Mutations of a nanobody modelled against PTS sugar transporter subunit IIA

A tyrosine on one helix of the target, PTS sugar transporter subunit IIA from an FCB group bacterium, is touched by all three CDRs of the starting nanobody. None of these binders has been made or assayed, and all structures and binding effects are computed.

Target sequence, possibly one domain of the protein: MVRLSPYLQKGFIRFELETRVDPPEEEDYDPIKHVARVKEALIGEIADLLSATGHVANRNKLFLDLWNREKKASTAVGHGIAIPHIRTRQVKDVLLGFARSTEGYEFAAPDGEKVHFFVVIVGPSFDPDMYLKIYKAVAEMFRYDGVREKLADTWTEGEIYRLFDGK

Starting nanobody: EVQLLESGGGLVQPGGSLRLSCAASGRTFFLFKMAWFRQAPGKERELVSEINILYFTKYADSVKGRFTISRDNSKNTLYLQMNSLKPEDTAVYYCNANPGWGSDGPDYWGQGTLVTVSS

Predicted starting complex, target first:
Amino acid sequence: MVRLSPYLQKGFIRFELETRVDPPEEEDYDPIKHVARVKEALIGEIADLLSATGHVANRNKLFLDLWNREKKASTAVGHGIAIPHIRTRQVKDVLLGFARSTEGYEFAAPDGEKVHFFVVIVGPSFDPDMYLKIYKAVAEMFRYDGVREKLADTWTEGEIYRLFDGK
Amino acid sequence: EVQLLESGGGLVQPGGSLRLSCAASGRTFFLFKMAWFRQAPGKERELVSEINILYFTKYADSVKGRFTISRDNSKNTLYLQMNSLKPEDTAVYYCNANPGWGSDGPDYWGQGTLVTVSS
């Protein structure tokens, strides 16, 4: 199984996401549109975090690739977890990101729960093999009980790296 | 494209157990939400159980506590452990792969395996 921490070190860790989107006034409220606005703003923050690594050619093109993917089908998988993911021309190598939110976000999860944990996987469009290996390793990380709780309780990057490596 | 092949069906007495397997082709098995459906004679196909890419599971109320879904992504195989079988579990069981949240694609279905529970 591929080690994940090198790709996370090139990527990002955000212990508390900053995105805030106020709902519109009650008579204009549409929950589907509000969730879409929240998701779009949050994908914007993720694109900013990825771009700040210095490994992204064009932040706005990366944002559009991620947002267009999210619009096709939610990348929330349930139990408070989402895996925003895309292959794009904007990176030359796979980047991993980890972010969390104490309050959570409405992210159109299949179980109706807010999403508190985001594992972001971005890879080059011309190398699907390493991208798929890393994606598989991320999915397998959640096979074991208690990983989600450990990710919630961890406050240092070193501890996050060890958790992603199965330690 | 994914091809699915079920196995493990057969005749079993009430109270007995069977384990169904579904072998999948292709490199992307781990990206699918996998499910078992069943269809009894004269009835519509119904969801029995599903397991997503992060191993979260759902069960139909009629099988909770008796059936266990699992997956082995290293072998590209989906399983259904069926315990405490009842005559009403008699059906053709189908493997389903749904790319839902991970891609735009059709569902894939196996040919089915027959389970008969009779005294």
């Amino acid at each position: 199984m591929v080690r994940l921490s090198p790709y996370l070190q090139k990527g990002f860790i955000r212990f508390e996401l900053e995105t805030r989107v106020d709902p519109p006034e009650e008579e204009d409220y549409d929950p589907i549109k509000h969730v879409a606005r929240v998701k779009e703003a949050l994908i914007g923050e993720i694109a900013d975090l990825l771009s700040a690594t210095g490994h992204v050619a064009n932040r706005n093109k990366l944002f559009l690739d991620l947002w267009n993917r999210e619009k096709k089908a939610s990348t929330a998988v349930g139990h408070g977890i989402a895996i925003p993911h895309i292959r794009t021309r904007q990176v030359k190598d796979v980047l991993l990101g980890f972010a969390r939110s104490t309050e959570g976000y409405e992210f159109a999860a299949p179980d109706g729960e807010k999403v508190h944990f985001f594992v972001v996987i971005v890879g080059p469009s011309f190398d699907p093999d390493m991208y798929l290996k890393i994606y598989k390793a991320v999915a397998e990380m959640f096979r074991y009980d208690g990983v989600r709780e450990k990710l919630a309780d961890t406050w240092t990057e070193g501890e996050i790296y060890r958790l992603f490596d199965g330690k | 494209e994914v091809q699915l092949l079920e196995s493990g069906g057969g005749l079993v007495q009430p109270g007995g157990s069977l384990r169904l397997s579904c072998a999948a082709s292709g490199r992307t098995f781990f990206l699918f939400k996998m499910a078992w459906f069943r269809q009894a004679p004269g009835k519509e196909r119904e969801l029995v159980s599903e397991i997503n890419i992060l191993y979260f599971t759902k069960y139909a109320d009629s099988v909770k506590g008796r059936f266990t879904i699992s997956r082995d992504n290293s072998k590209n195989t989906l399983y259904l452990q069926m315990n405490s079988l009842k005559p009403e579990d008699t059906a053709v069981y189908y493997c389903n792969a749904n790319p839902g949240w991970g891609s735009d694609g059709p569902d894939y279905w196996g040919q089915g395996t027959l389970v008969t529970v009779s005294s």

Numbering is sequential along each chain and follows no antibody scheme. The tyrosine is target Y135, which shares the site with helical neighbours such as E140 and with loop residues such as V77 and I81. Each variant carries one nanobody mutation and is compared with the parent, the best design up to that point.

(1) G105P, in CDR3, is predicted to be damaging. The glycine makes no persistent contact with the target, yet with proline the model cannot place the nanobody reliably. Lost contacts at this position do not explain the result. Proline restricts the backbone and may exclude a loop shape that glycine allows.

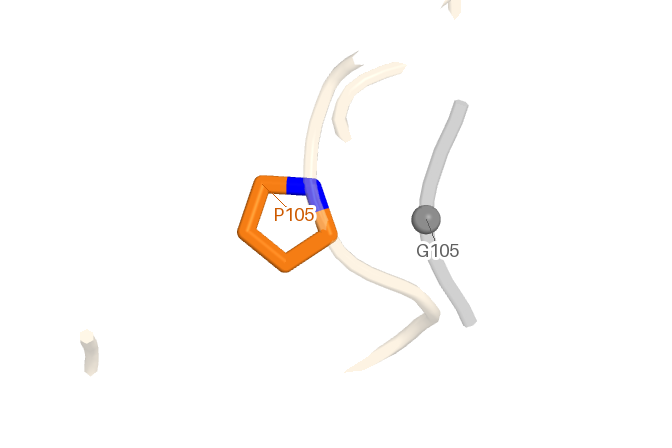
G105P in close-up, with the old side chain gray and the new one orange; target residues, blue in these views, are too distant to be drawn here. These views use one predicted model apiece and draw its polar contacts as dashes; the text goes by what most predictions agree on, which may be fewer bonds.

(2) L31F, in CDR1, scores far below the parent. L31 rests against target Y135, whereas the phenylalanine variant has no dependable binding pose. Two aromatic rings can pair well, but this position may require the particular shape of leucine.

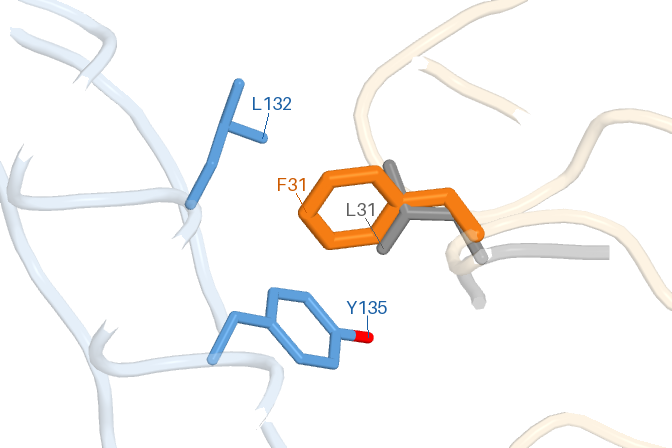
L31F with target L132 and Y135.

(3) The predicted effect of Y55D, in CDR2, is strongly negative. Y55 hydrogen-bonds to target E140 and lies against both E140 and R143. With aspartate, the docking becomes uncertain. A short carboxylate offers neither the ring's surface nor its hydroxyl donor, and it may also be repelled by E140.

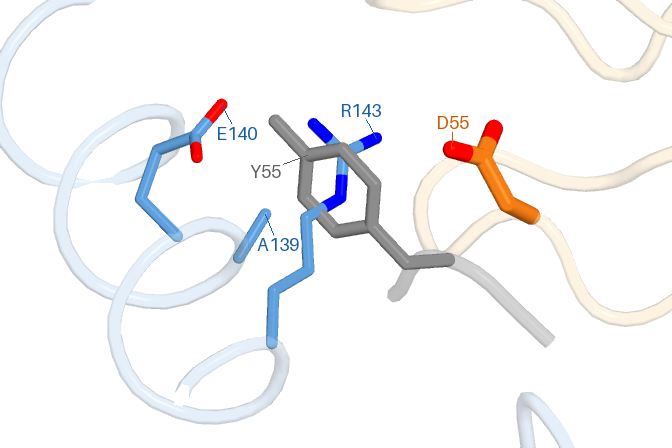
Y55D with target A139, E140 and R143.

(4) Y55R is expected to be a much weaker binder. Arginine could in principle form a salt bridge with target E140, but no convincing complex emerges to replace the tyrosine's contacts. The neighbouring target R143 may disfavor a positive charge, and a flexible chain probably packs less well than the ring.

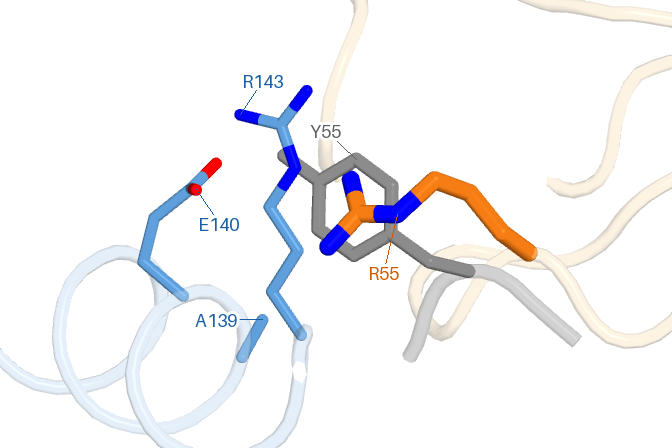
Y55R with target A139, E140 and R143.

(5) L31I is predicted to be highly damaging. Isoleucine matches leucine in size and hydrophobicity, yet the pose in which L31 meets target Y135 is no longer well supported. Isoleucine branches closer to the backbone, so this result and L31F together suggest that shape matters here beyond nonpolar character.

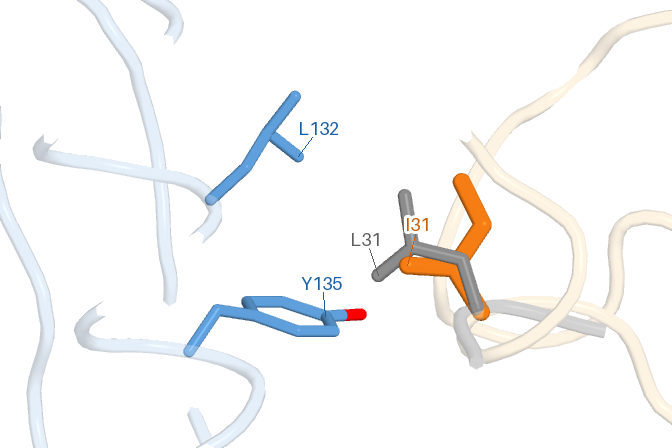
L31I with target L132 and Y135.

(6) G100N, in CDR3, is predicted to be strongly advantageous. G100 only grazes target A73, and the asparagine holds no lasting contact with the target. Next door, nanobody W101 loses its backbone hydrogen bond to target R69. The contacts therefore do not account for the gain, although replacing a flexible glycine might steady the loop. This variant becomes the parent.

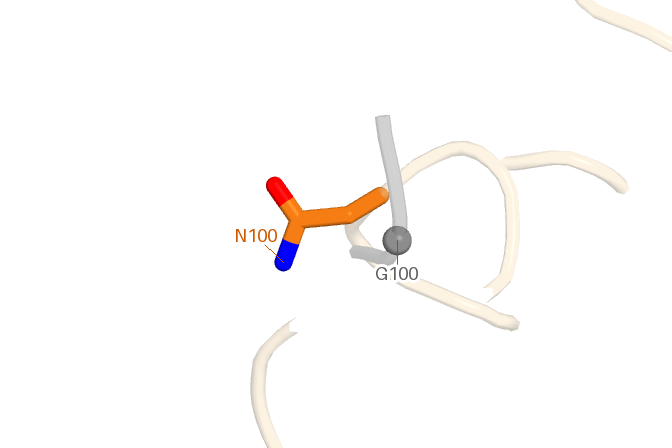
G100N, with no target residue near enough to be drawn.

(7) I53F, in CDR2, scores far below the new parent. I53 sits against V77 in the target loop, and the phenylalanine variant finds no well-defined placement. Both side chains are nonpolar, so the likelier problem is a rigid ring in a space suited to a compact aliphatic group.

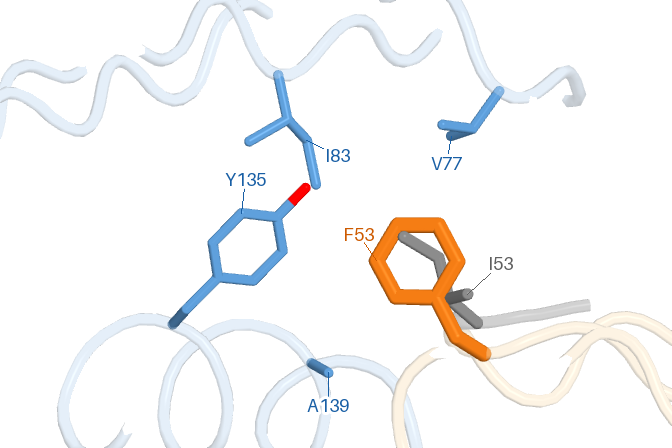
I53F with target V77, I83, Y135 and A139.

(8) For F56N, also in CDR2, the predicted effect is large and negative. F56 lies against target H79 and I81, while the model with asparagine is too uncertain to assign contacts. A small polar amide is probably a poor substitute for a broad nonpolar face over these loop residues.

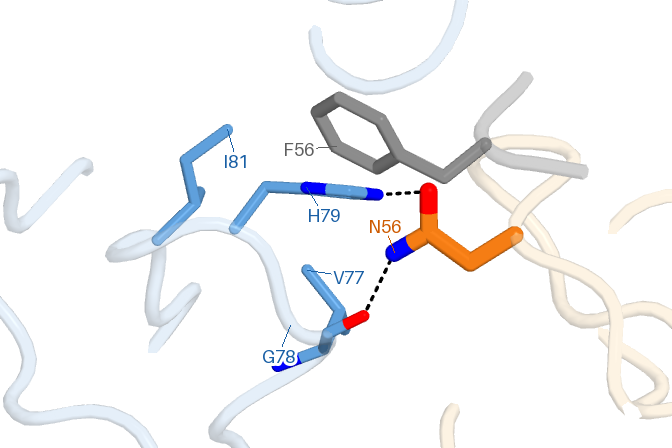
F56N with target V77, G78, H79 and I81.

(9) Y55D, now made alongside N100, is again expected to be a much weaker binder. The parent retains the tyrosine's hydrogen bond to target E140 and its packing on E140 and R143, but the aspartate variant cannot be docked with confidence. The change in CDR3 evidently does not compensate for losing this tyrosine.

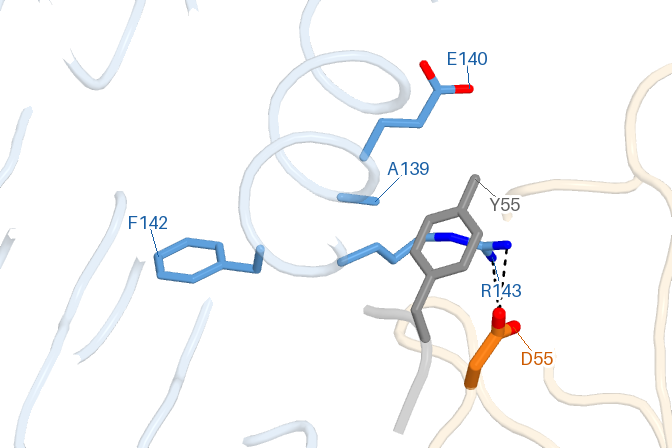
Y55D with target A139, E140, F142 and R143.

(10) F56Y scores below the parent. Tyrosine keeps the phenylalanine's packing on target H79 and I81, so the contacts alone do not explain the decline. Retaining the ring may be why the penalty is smaller than for asparagine. The added hydroxyl may pay a cost for shedding water without gaining a partner.

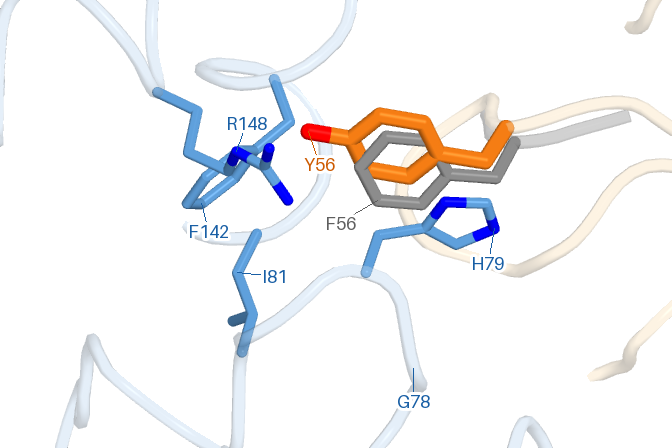
F56Y with target G78, H79, I81, F142 and R148.

(11) F30W, in CDR1, is predicted to be severely damaging. F30 lies along the target helix, touching L132, Y135 and K136. With tryptophan, the nanobody's position is left unresolved. The larger indole may not fit among these side chains, even though it preserves aromatic character.

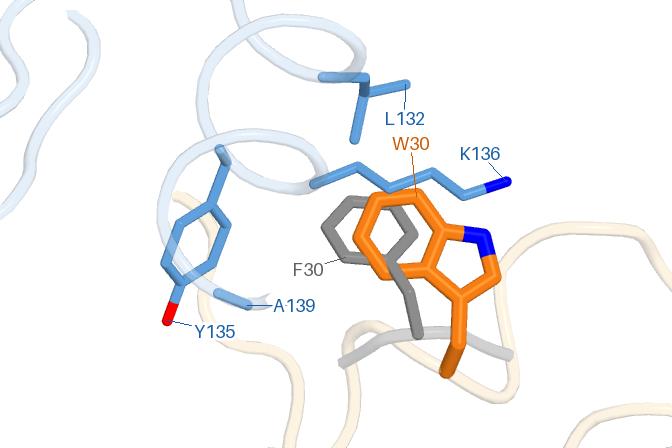
F30W with target L132, Y135, K136 and A139.

(12) L54Y, in CDR2, has a strongly negative predicted effect. L54 occupies a hydrophobic pocket formed by target V77, I81 and I83 from the loop and A139 and F142 from the helix. The tyrosine variant yields no trustworthy pose. It would bring both extra bulk and a polar hydroxyl into nonpolar surroundings, and either could be responsible.

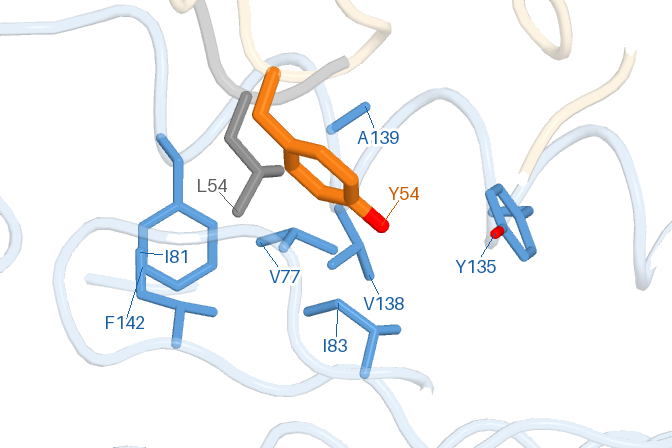
L54Y with target V77, I81, I83, Y135, V138, A139 and F142.

(13) W101T, in CDR3, is predicted to be tolerated, scoring about level with the parent. The tryptophan touches target V77 and H85, whereas threonine touches T75 instead. That so much smaller a side chain serves about equally well suggests that the indole brings little net benefit. With no clear gain, the mutation is not carried forward.

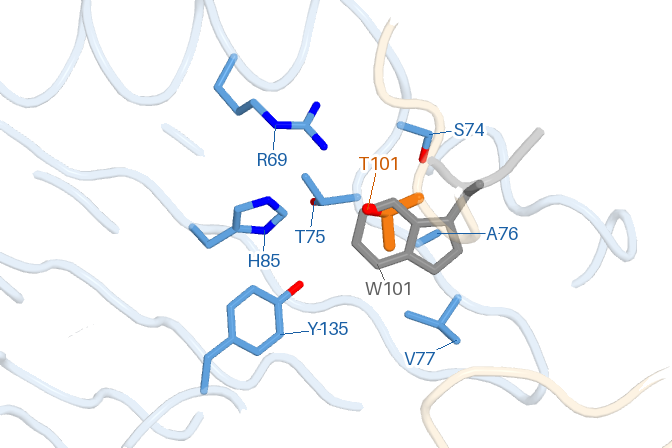
W101T with target R69, S74, T75, A76, V77, H85 and Y135.

(14) F56I scores far below the parent. Isoleucine is nonpolar, but it gives no settled pose in place of the one where F56 covers target H79 and I81. Taken with the asparagine and tyrosine variants, this suggests a need for a flat aromatic ring, preferably without a polar substituent.

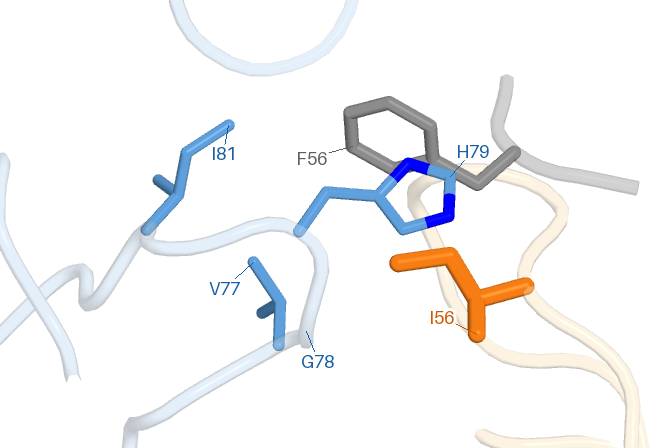
F56I with target V77, G78, H79 and I81.

(15) W101L is expected to be a stronger binder. Leucine keeps the tryptophan's contact with target V77, gives up H85 and adds T75, and its backbone restores the hydrogen bond to target R69. A medium aliphatic side chain may fit this loop more closely than tryptophan while reaching V77, which threonine does not. This variant becomes the parent.

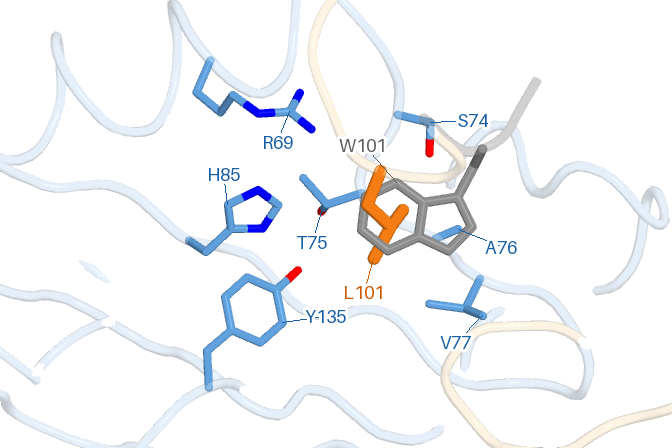
W101L with target R69, S74, T75, A76, V77, H85 and Y135, with the two designs superimposed.

(16) Y55K is predicted to be very damaging. The tyrosine still hydrogen-bonds to target E140 and rests on E140 and R143 in the parent, but lysine leaves the binding mode in doubt. Charges of both signs have now scored poorly here, which points to loss of the neutral ring and its hydroxyl as the common cause.

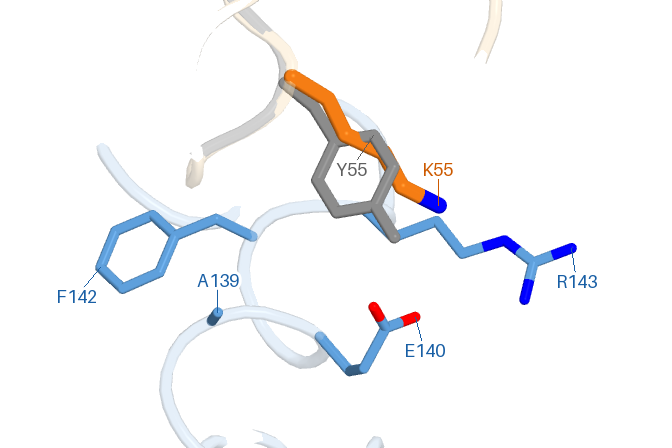
Y55K with target A139, E140, F142 and R143, with the two designs superimposed.

The best design overall carries G100N and W101L. It scores far above the starting nanobody, and its predicted interface is of moderate confidence.

Final nanobody: EVQLLESGGGLVQPGGSLRLSCAASGRTFFLFKMAWFRQAPGKERELVSEINILYFTKYADSVKGRFTISRDNSKNTLYLQMNSLKPEDTAVYYCNANPNLGSDGPDYWGQGTLVTVSS

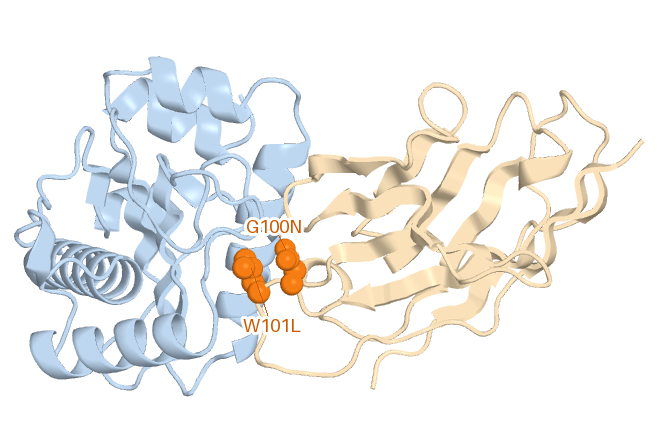
The whole final complex, with the target pale blue, the nanobody pale orange and the side chains changed by G100N and W101L shown as orange spheres.

The predictions favor a binder that fits closely between the target's loop and helix. In CDR2, they favor leucine at position 54 in the pocket of target V77, I81, I83, A139 and F142, isoleucine at 53 against V77, tyrosine at 55 against E140 and R143, and phenylalanine at 56 over H79 and I81. In CDR1, F30 and L31 cover target Y135. Nanobody R27 forms a salt bridge with target D129, and framework N73 hydrogen-bonds to K136 and E140, but neither was varied, so their importance is untested.

In CDR3, the predictions favor asparagine over glycine at 100, for reasons the contacts do not reveal, and leucine at 101 against target T75 and V77. They argue against larger rings at 30, 31, 53 and 54, isoleucine at 31, a charge at 55, a non-aromatic residue or added hydroxyl at 56, and proline at 105.